The target is a catechol 2,3-dioxygenase-like lactoylglutathione lyase family enzyme from Actinomycetes.

Target sequence: MSDPIFQPRGISHVRLTVTDIRRSKAFYQQLFGMPPGSDFSDQIDDPTIHDDPQRTYGGCSFTFGGQTMGLRPVAPRGDRFDPDRVGLDHLSFVVDTVDELHEAARRLSEAGIEHGDVTPIPAFGLVILSVQDPDDINLELAARAPADER

Starting minibinder sequence: GTMNAEEFERRMAALEALARRYRYAFEAGELSVEEALRLAEDLHRRFLRAVRALLAGGPMSDADSRRAYFALGRIETFYIEVRAAAR

Modelled complex:
């Protein structure tokens, strides 16, 4: 077996390209229950921001547990995520318990955010809950299936 | 009725392809919200019926479970998008 190029410890960060930073910021603030850690979205109407990496092009980011998810508002107006194009199929977030998935489903419904059913996937030992962000980016909440069901 | 793994694969592939086609037609404005919702609900029911038929022959294999997961992903992508538009 060949030596690896590196030993992965995890994913350092992910950045999502979005069409409307205010809309996406509001969605993810609600989804995660936290404000962004870095946030230049209040300057999105400044025409110089689209060429300014120091202000993250008008974006923002969320940090949870040493991981970072950023939003980049550089997508053309009207663009939509397509899981069948080269790139991302979905992004999955780890949660601790299946009960948390059921609670998330209730809260998504109360917020008027459409979502899938809490669904066991035996091949992966997981239970999942699907949701889309405002640009139809596929998101998933995933918990390990309970051990007592083995 | 029961279903073997080869037939299950064919049905999952067909449902996945239909979900993709309907989503593109909906995004192109070729389906009304009512039509798209009815189609999404029908795909979901057909998915569950196929899973139920497979389970009648015993627990799902890991291969069949993985196949179902990917088909469900496309069905739910279409369904969630349409329900959001219907509100």
């Amino acid at each position: 077996m060949s030596d690896p190029i590196f030993q992965p410890r995890g994913i350092s960060h992910v950045r999502l390209t979005v069409t409307d930073i205010r809309r996406s910021k509001a969605f993810y603030q609600q989804l995660f229950g936290m404000p962004p850690g870095s946030d230049f979205s209040d300057q999105i109407d400044d025409p110089t921001i689209h060429d300014d990496p120091q202000r993250t092009y008008g974006g923002c980011s969320f940090t949870f547990g040493g991981q970072t998810m950023g939003l980049r508002p550089v997508a053309p107006r009207g663009d939509r995520f397509d899981p069948d194009r080269v790139g991302l199929d979905h992004l999955s977030f780890v949660v601790d318990t299946v009960d948390e998935l059921h609670e998330a489903a209730r809260r998504l419904s109360e917020a008027g955010i459409e979502h899938g059913d809490v669904t066991p996937i035996p091949a992966f030992g997981l239970v999942i809950l699907s949701v889309q962000d405002p640009d139809d980016i596929n998101l998933e909440l995933a918990a390990r299936a309970p051990a007592d069901e083995r | 009725g029961t279903m073997n793994a080869e037939e299950f694969e064919r049905r999952m592939a067909a449902l996945e392809a239909l979900a993709r086609r309907y989503r593109y037609a909906f995004e192109a404005g070729e389906l009304s919200v009512e039509e798209a919702l009815r189609l999404a609900e029908d795909l979901h029911r057909r998915f569950l019926r196929a899973v139920r038929a497979l389970l009648a022959g015993g627990p799902m294999s890991d291969a069949d479970s993985r196949r179902a997961y990917f088909a469900l992903g496309r069905i739910e992508t279409f369904y969630i998008e349409v329900r959001a538009a219907a509100r």

All structures and binding outcomes described here were predicted by computation, not measured.

## Mutant 1: A84K/A85R

A84K/A85R ranked far higher than the starting design and became the baseline. Both alanines sat near the end of the binder's helix 3, where A84 only grazed the target's E114 and A85 had no steady partner. The longer K84 lay against target E114 and Q132, hydrogen-bonded to Q132 and the backbone of D133, and formed a salt bridge with D136. R85 also paired with target D136, although it came close to the target's positive R80. Placing positive charge around an acidic residue probably helped, but the gain belongs to the two swaps together.

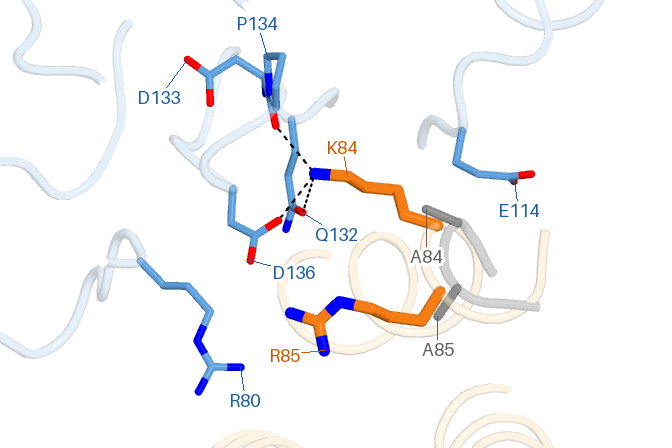
A84K/A85R beside target R80, E114, Q132, D133 and D136, with old side chains in gray, new ones in orange and target residues in blue. Each close-up shows one of several predicted models, with close polar atoms joined by dashes; the discussion ignores those that don't recur across predictions.

## Mutant 2: E27R

With E27R, predicted affinity increased, and this mutant became the baseline. In helix 1, E27 had held a negative charge near the target's D136. Arginine replaced that likely repulsion with a salt bridge and added a hydrogen bond to the backbone of target F81. It also rested against target R80, where any cost of bringing like charges together was apparently outweighed.

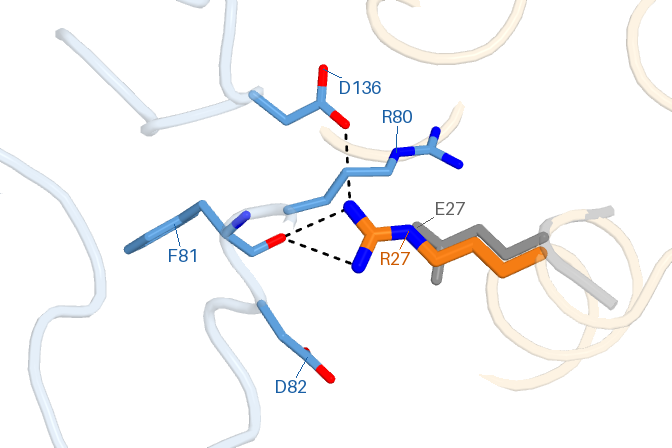
E27R with target R80, F81, D82 and D136.

## Mutant 3: T77Q/I80S

The modelled interaction got much weaker with T77Q/I80S, and neither helix 3 swap was kept. Q77 preserved threonine's contacts with target P83 and N138, but the backbone hydrogen bond to Q132 disappeared. I80 had nestled among target E114, H115, S130 and Q132, whereas the small serine offered only a hydrogen bond to Q132. The binder's K84 also lost hold of that glutamine. Lost packing at position 80 is a plausible cause, though the swaps were not separated.

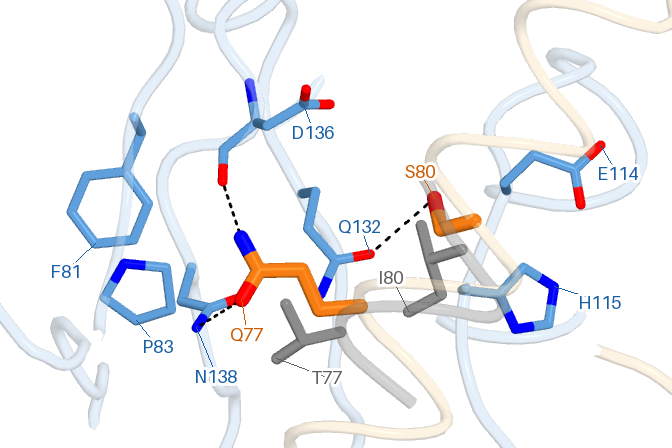
T77Q/I80S with target P83, E114, H115, Q132 and N138.

## Mutant 4: Y79H

Y79H left predicted binding essentially unchanged, so the baseline kept its tyrosine. Although position 79 lies in helix 3 next to the closely packed I80, neither tyrosine nor histidine made steady contact with the target. Successive residues in a helix point about 100 degrees apart, so neighbours can play very different roles.

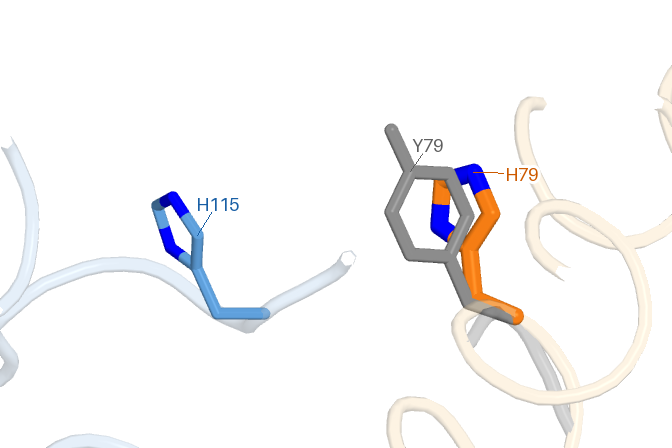
Y79H with target H115.

## Mutant 5: D62M/Y69N

D62M/Y69N ranked far lower than the baseline and was dropped. Early in helix 3, methionine touched target A123 just as aspartate had. The larger change was at Y69, whose ring had lain against the target's hydrophobic I121, F124 and I128 while it hydrogen-bonded to E140. Asparagine retained only the I121 contact. This patch probably needs a large side chain, and tyrosine suits it by combining a broad nonpolar face with a polar tip.

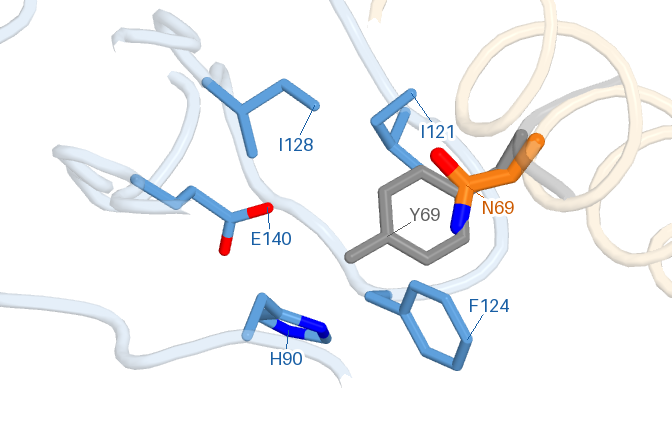
Y69N with target H90, I121, F124, I128 and E140.

## Mutant 6: R23F/R83H

Predicted binding was reduced by R23F/R83H, and the baseline stood. In helix 1, R23 had formed salt bridges with target D82 and D84 and leaned on P83 between them. Uncharged phenylalanine only brushed this acidic loop. In helix 3, H83 stayed against target E114 but lacked arginine's salt bridge. Each swap removed a charge pairing, so either could have contributed.

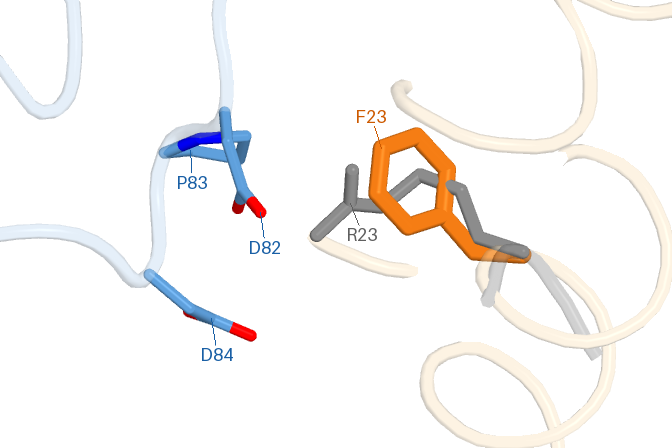
R23F with target D82, P83 and D84.

## Mutant 7: R66D/L72K

R66D/L72K decreased predicted affinity and was not carried forward. In helix 3, R66 had touched target A123 and F124, while aspartate reached only F124. The neighbouring binder residue S65 also lost its hydrogen bond to the A123 backbone. Lysine at position 72 kept leucine's contact with target T119. The contact losses point tentatively to position 66, although a cost from adding charge at 72 cannot be excluded.

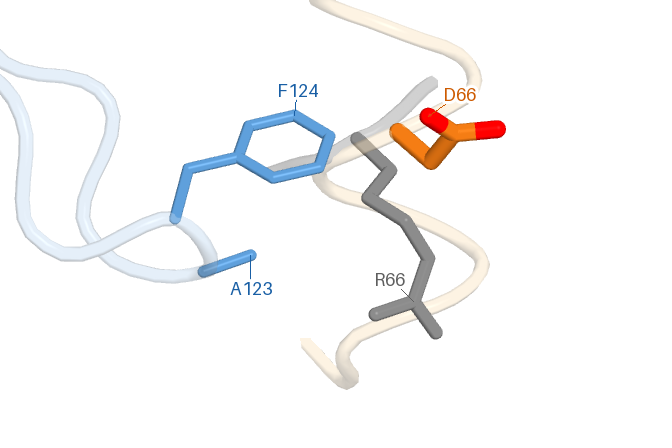
R66D with target A123 and F124.

## Mutant 8: R66P

The single swap R66P ranked lower, so arginine stayed. Like aspartate, proline kept the contact with target F124 and lost the one with A123. Both replacements are short and poor at forming helices, and proline lacks the backbone NH used in helical hydrogen bonding. A less stable helix 3 may therefore have mattered as much as the shorter reach.

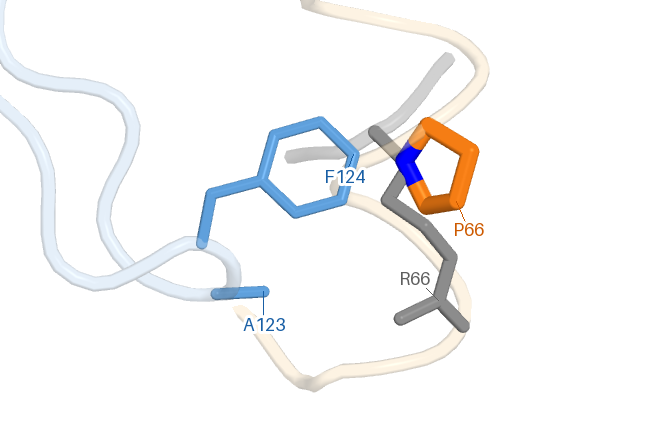
R66P with target A123 and F124.

## Mutant 9: D64E/K84L

Predicted affinity fell sharply with D64E/K84L, leaving the baseline in place. Position 64 in helix 3 had no steady target contact with either acid. Leucine at 84 still touched target E114, but it gave up lysine's hydrogen bonds to Q132 and the D133 backbone, along with the D136 salt bridge. A hydrocarbon side chain cannot satisfy those polar partners, which makes K84L the likelier cause.

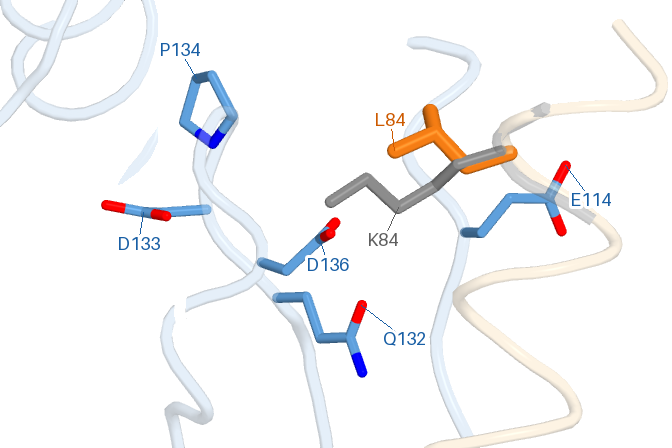
K84L with target E114, Q132, D133, P134 and D136.

## Mutant 10: D62S/K84L

D62S/K84L ranked far lower and was set aside. Serine at 62 made only a glancing contact with target A123, against which aspartate had rested. L84 again kept only target E114, and this time the binder's R85 lost its salt bridge to target D136 as well. Two large drops sharing K84L strengthen the case for lysine here, although the swap was never tried alone.

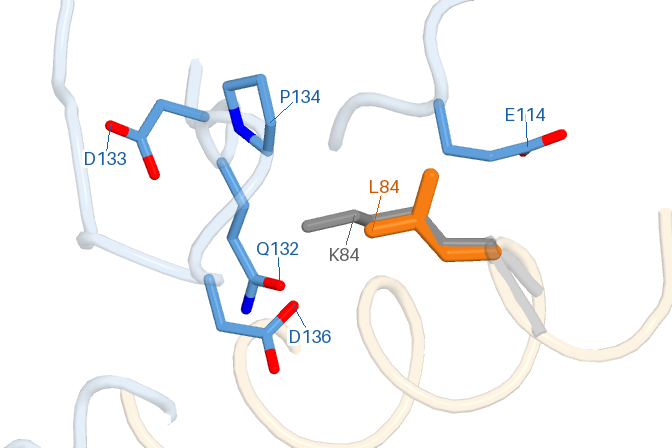
K84L beside target E114, Q132, D133, P134 and D136.

## Mutant 11: I80H

The modelled interaction got weaker with I80H, and isoleucine was retained. Histidine stayed against target H115 and Q132 and added hydrogen bonds to S130 and the backbone of G116. However, it no longer lay against target E114, and neither did the binder's R87. New hydrogen bonds need not be a net gain, because polar groups must shed water to form them. The site seems to prefer isoleucine's nonpolar fit.

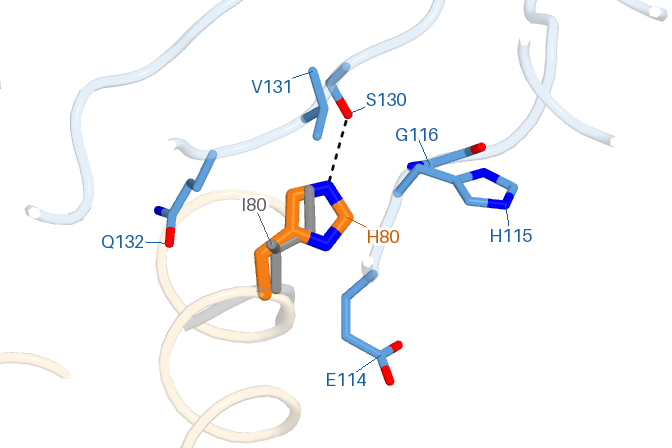
I80H with target E114, H115, G116, S130 and Q132.

## Mutant 12: F70Y/Y79L

F70Y/Y79L improved predicted binding and became the baseline. Neither helix 3 position had been in steady contact with the target. Afterwards Y70 just grazed target F124, L79 still had no partner, and the binder's R83 lost its salt bridge to target E114. The contacts do not explain the gain. Leucine's preference for helices might have helped the binder hold its shape, but neither swap can be credited separately.

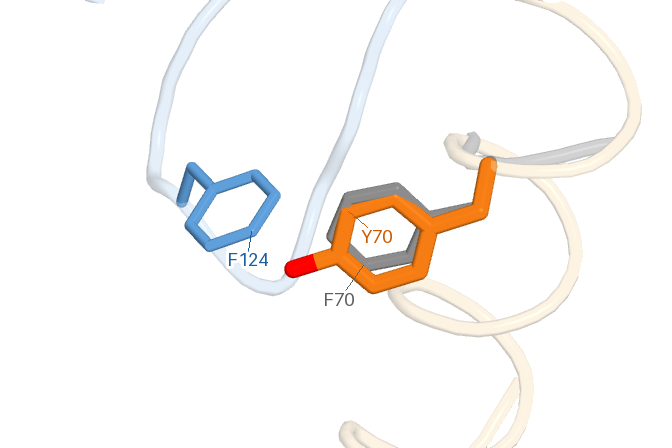
F70Y with target F124.

## Mutant 13: R23K/I80H

Against the new baseline, R23K/I80H ranked lower and was dropped. Lysine preserved the salt bridges to target D82 and D84 but lost arginine's contact with P83. H80 again hydrogen-bonded to target G116 and S130 while losing touch with E114. Since I80H alone had already reduced predicted binding, this result says little about whether lysine can stand in for arginine at 23.

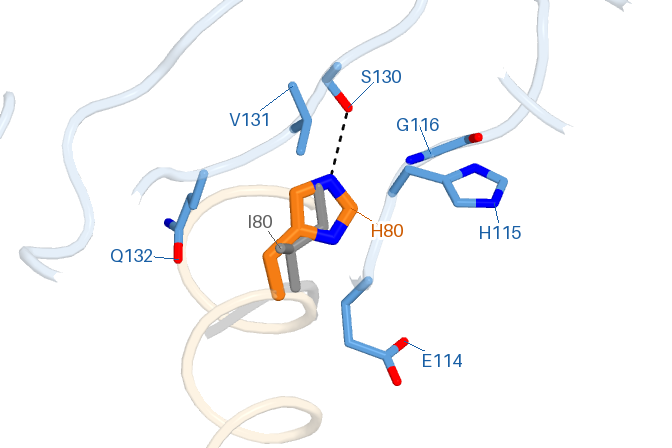
I80H beside target E114, H115, G116, S130 and Q132.

## Mutant 14: R74K/E81K

With R74K/E81K, predicted affinity decreased, and neither helix 3 swap was kept. K74 maintained the salt bridges to target D84 and D89, but lost arginine's packing against P83 and its hydrogen bond to that residue's backbone. The binder's E81 had paired with target R80 while sitting near the like-charged D136. K81 paired with D136 instead, and the binder's R27 lost its links to target D136 and F81. The new lysine may have competed for an aspartate that already had partners.

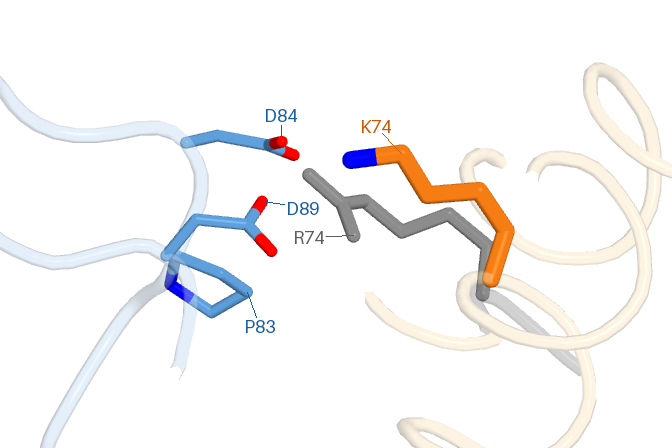
R74K with target P83, D84 and D89.

## Mutant 15: R23E/S65H

R23E/S65H ranked far lower and was discarded. The binder could not be placed reliably on the target, so only the old contacts offer clues. R23 had paired with target D82 and D84, which would be expected to repel glutamate. In helix 3, S65 had fitted against target P122 and A123 and hydrogen-bonded to the A123 backbone, perhaps leaving too little room for histidine.

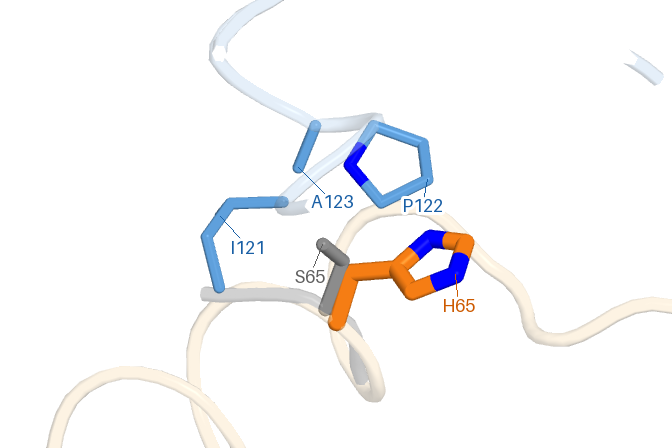
S65H with target I121, P122 and A123.

## Mutant 16: R74F/I80S

Predicted binding was greatly reduced by R74F/I80S, and the baseline held. The modelled arrangement was too uncertain to assign new contacts. Phenylalanine could not have reproduced R74's salt bridges to target D84 and D89, and serine lacks the bulk that I80 had placed among target E114, H115, S130 and Q132. Helix 3 may thus have lost a charged anchor and a nonpolar one at once.

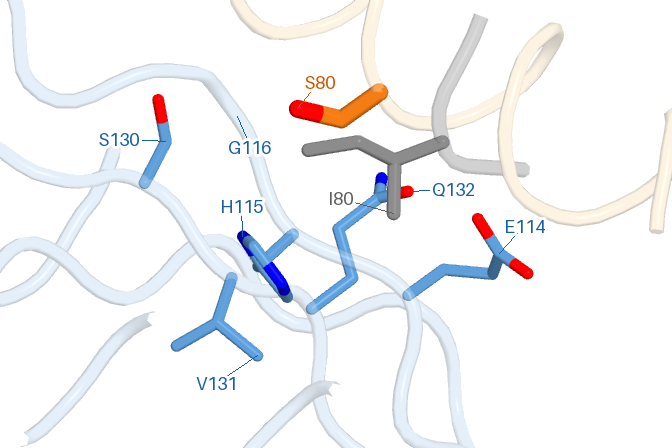
I80S with target E114, H115, S130 and Q132.

## Mutant 17: I80S/R83Y

I80S/R83Y ranked far below the baseline and was not kept. Again no dependable binding geometry emerged. The binder's I80 and R83, about a helical turn apart, had both rested against target E114, so the swaps altered the same patch. Every mutant containing I80S fell steeply, which implicates the serine without revealing what tyrosine at 83 would do alone.

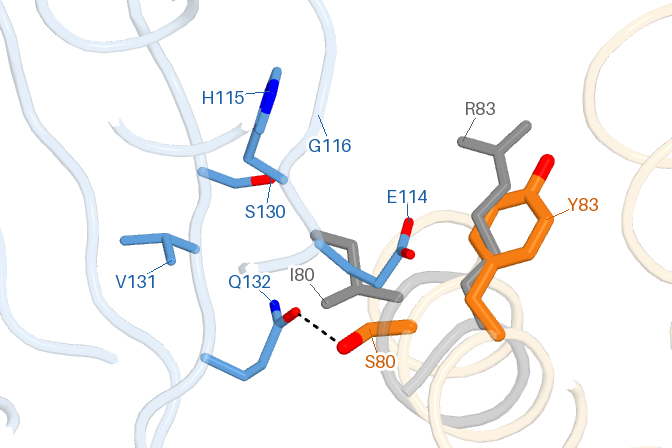
I80S/R83Y with target E114, H115, G116, S130 and Q132.

## Mutant 18: S65Y/R83N

The modelled interaction became much weaker with S65Y/R83N, so the baseline remained. Tyrosine still touched target P122 and A123 but lost serine's hydrogen bond to the A123 backbone. N83 kept the contact with target E114, while in helix 1, R23 lost its salt bridge to target D84. As with histidine, a bulky ring at 65 may have disturbed a close fit, though both rings came with a second swap.

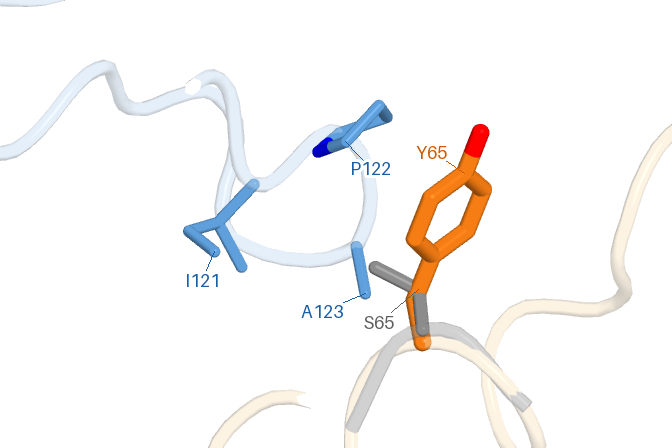
S65Y with target I121, P122 and A123.

## Mutant 19: E76I/R87E

E76I/R87E lowered predicted affinity and was dropped. In helix 3, E76 had hydrogen-bonded to target S130, which isoleucine only skimmed. At the binder's tail, R87 had lain against target G112 and E114 and formed a salt bridge with the latter. Glutamate put a like charge there instead. The lost hydrogen bond and the charge reversal are both plausible costs.

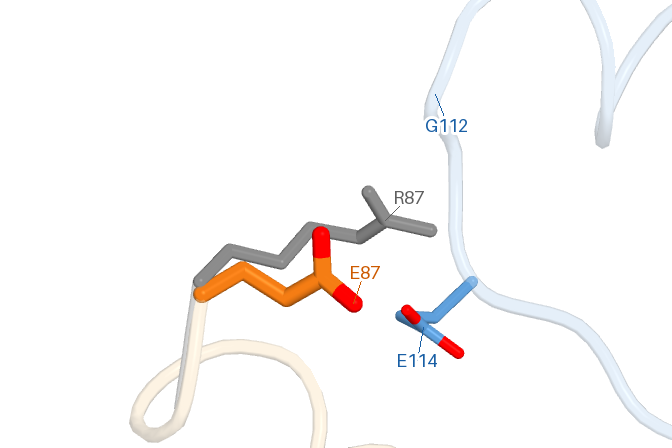
R87E with target G112 and E114.

## The final design and what the target wants

Mutant 12 was the best design overall. It carried E27R/F70Y/Y79L/A84K/A85R and ranked far higher than the start, with a confidently predicted interface.

Final sequence: GTMNAEEFERRMAALEALARRYRYAFRAGELSVEEALRLAEDLHRRFLRAVRALLAGGPMSDADSRRAYYALGRIETFLIEVRKRAR

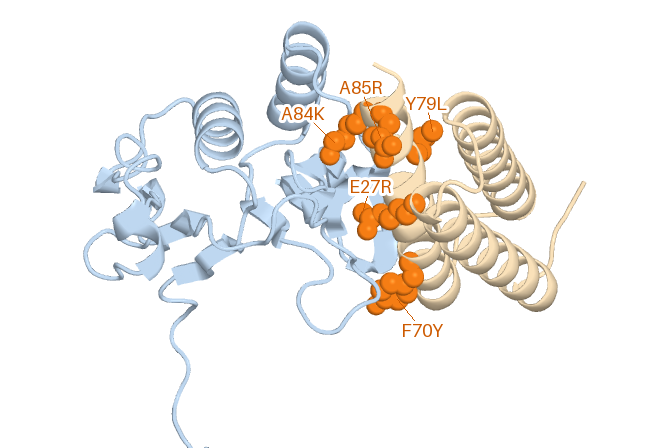
The whole final complex, with the target in pale blue, the binder in pale orange and side chains that differ from the start as orange spheres.

The predictions favor a binder that meets the target's acidic loops with long, positive side chains. Binder R20, R23 and R74 serve the region around target D82, D84 and D89, supported by a hydrogen bond from binder Y24. Binder R27 and K84 pair with target D136 and also hydrogen-bond to the target backbone, while R87 reaches target E114. Of these, only the benefit of R27 was isolated by a single swap.

Along helix 3, the predictions favor nonpolar isoleucine at 80, a large aromatic such as tyrosine at 69 over target I121, F124 and I128, a small hydrogen-bonding residue at 65, and a long, helix-friendly one at 66. They also favor Y70 and L79 as a pair, for reasons the contacts leave open.

The predictions argue against acids at 23, 27 or 87, hydrophobic replacements for R23, R74 or K84, small polar residues at 69 or 80, histidine at 80, rings at 65 and proline at 66, though many of these warnings rest on paired swaps. Above all, they favor judging a new hydrogen bond or salt bridge together with the contacts it displaces.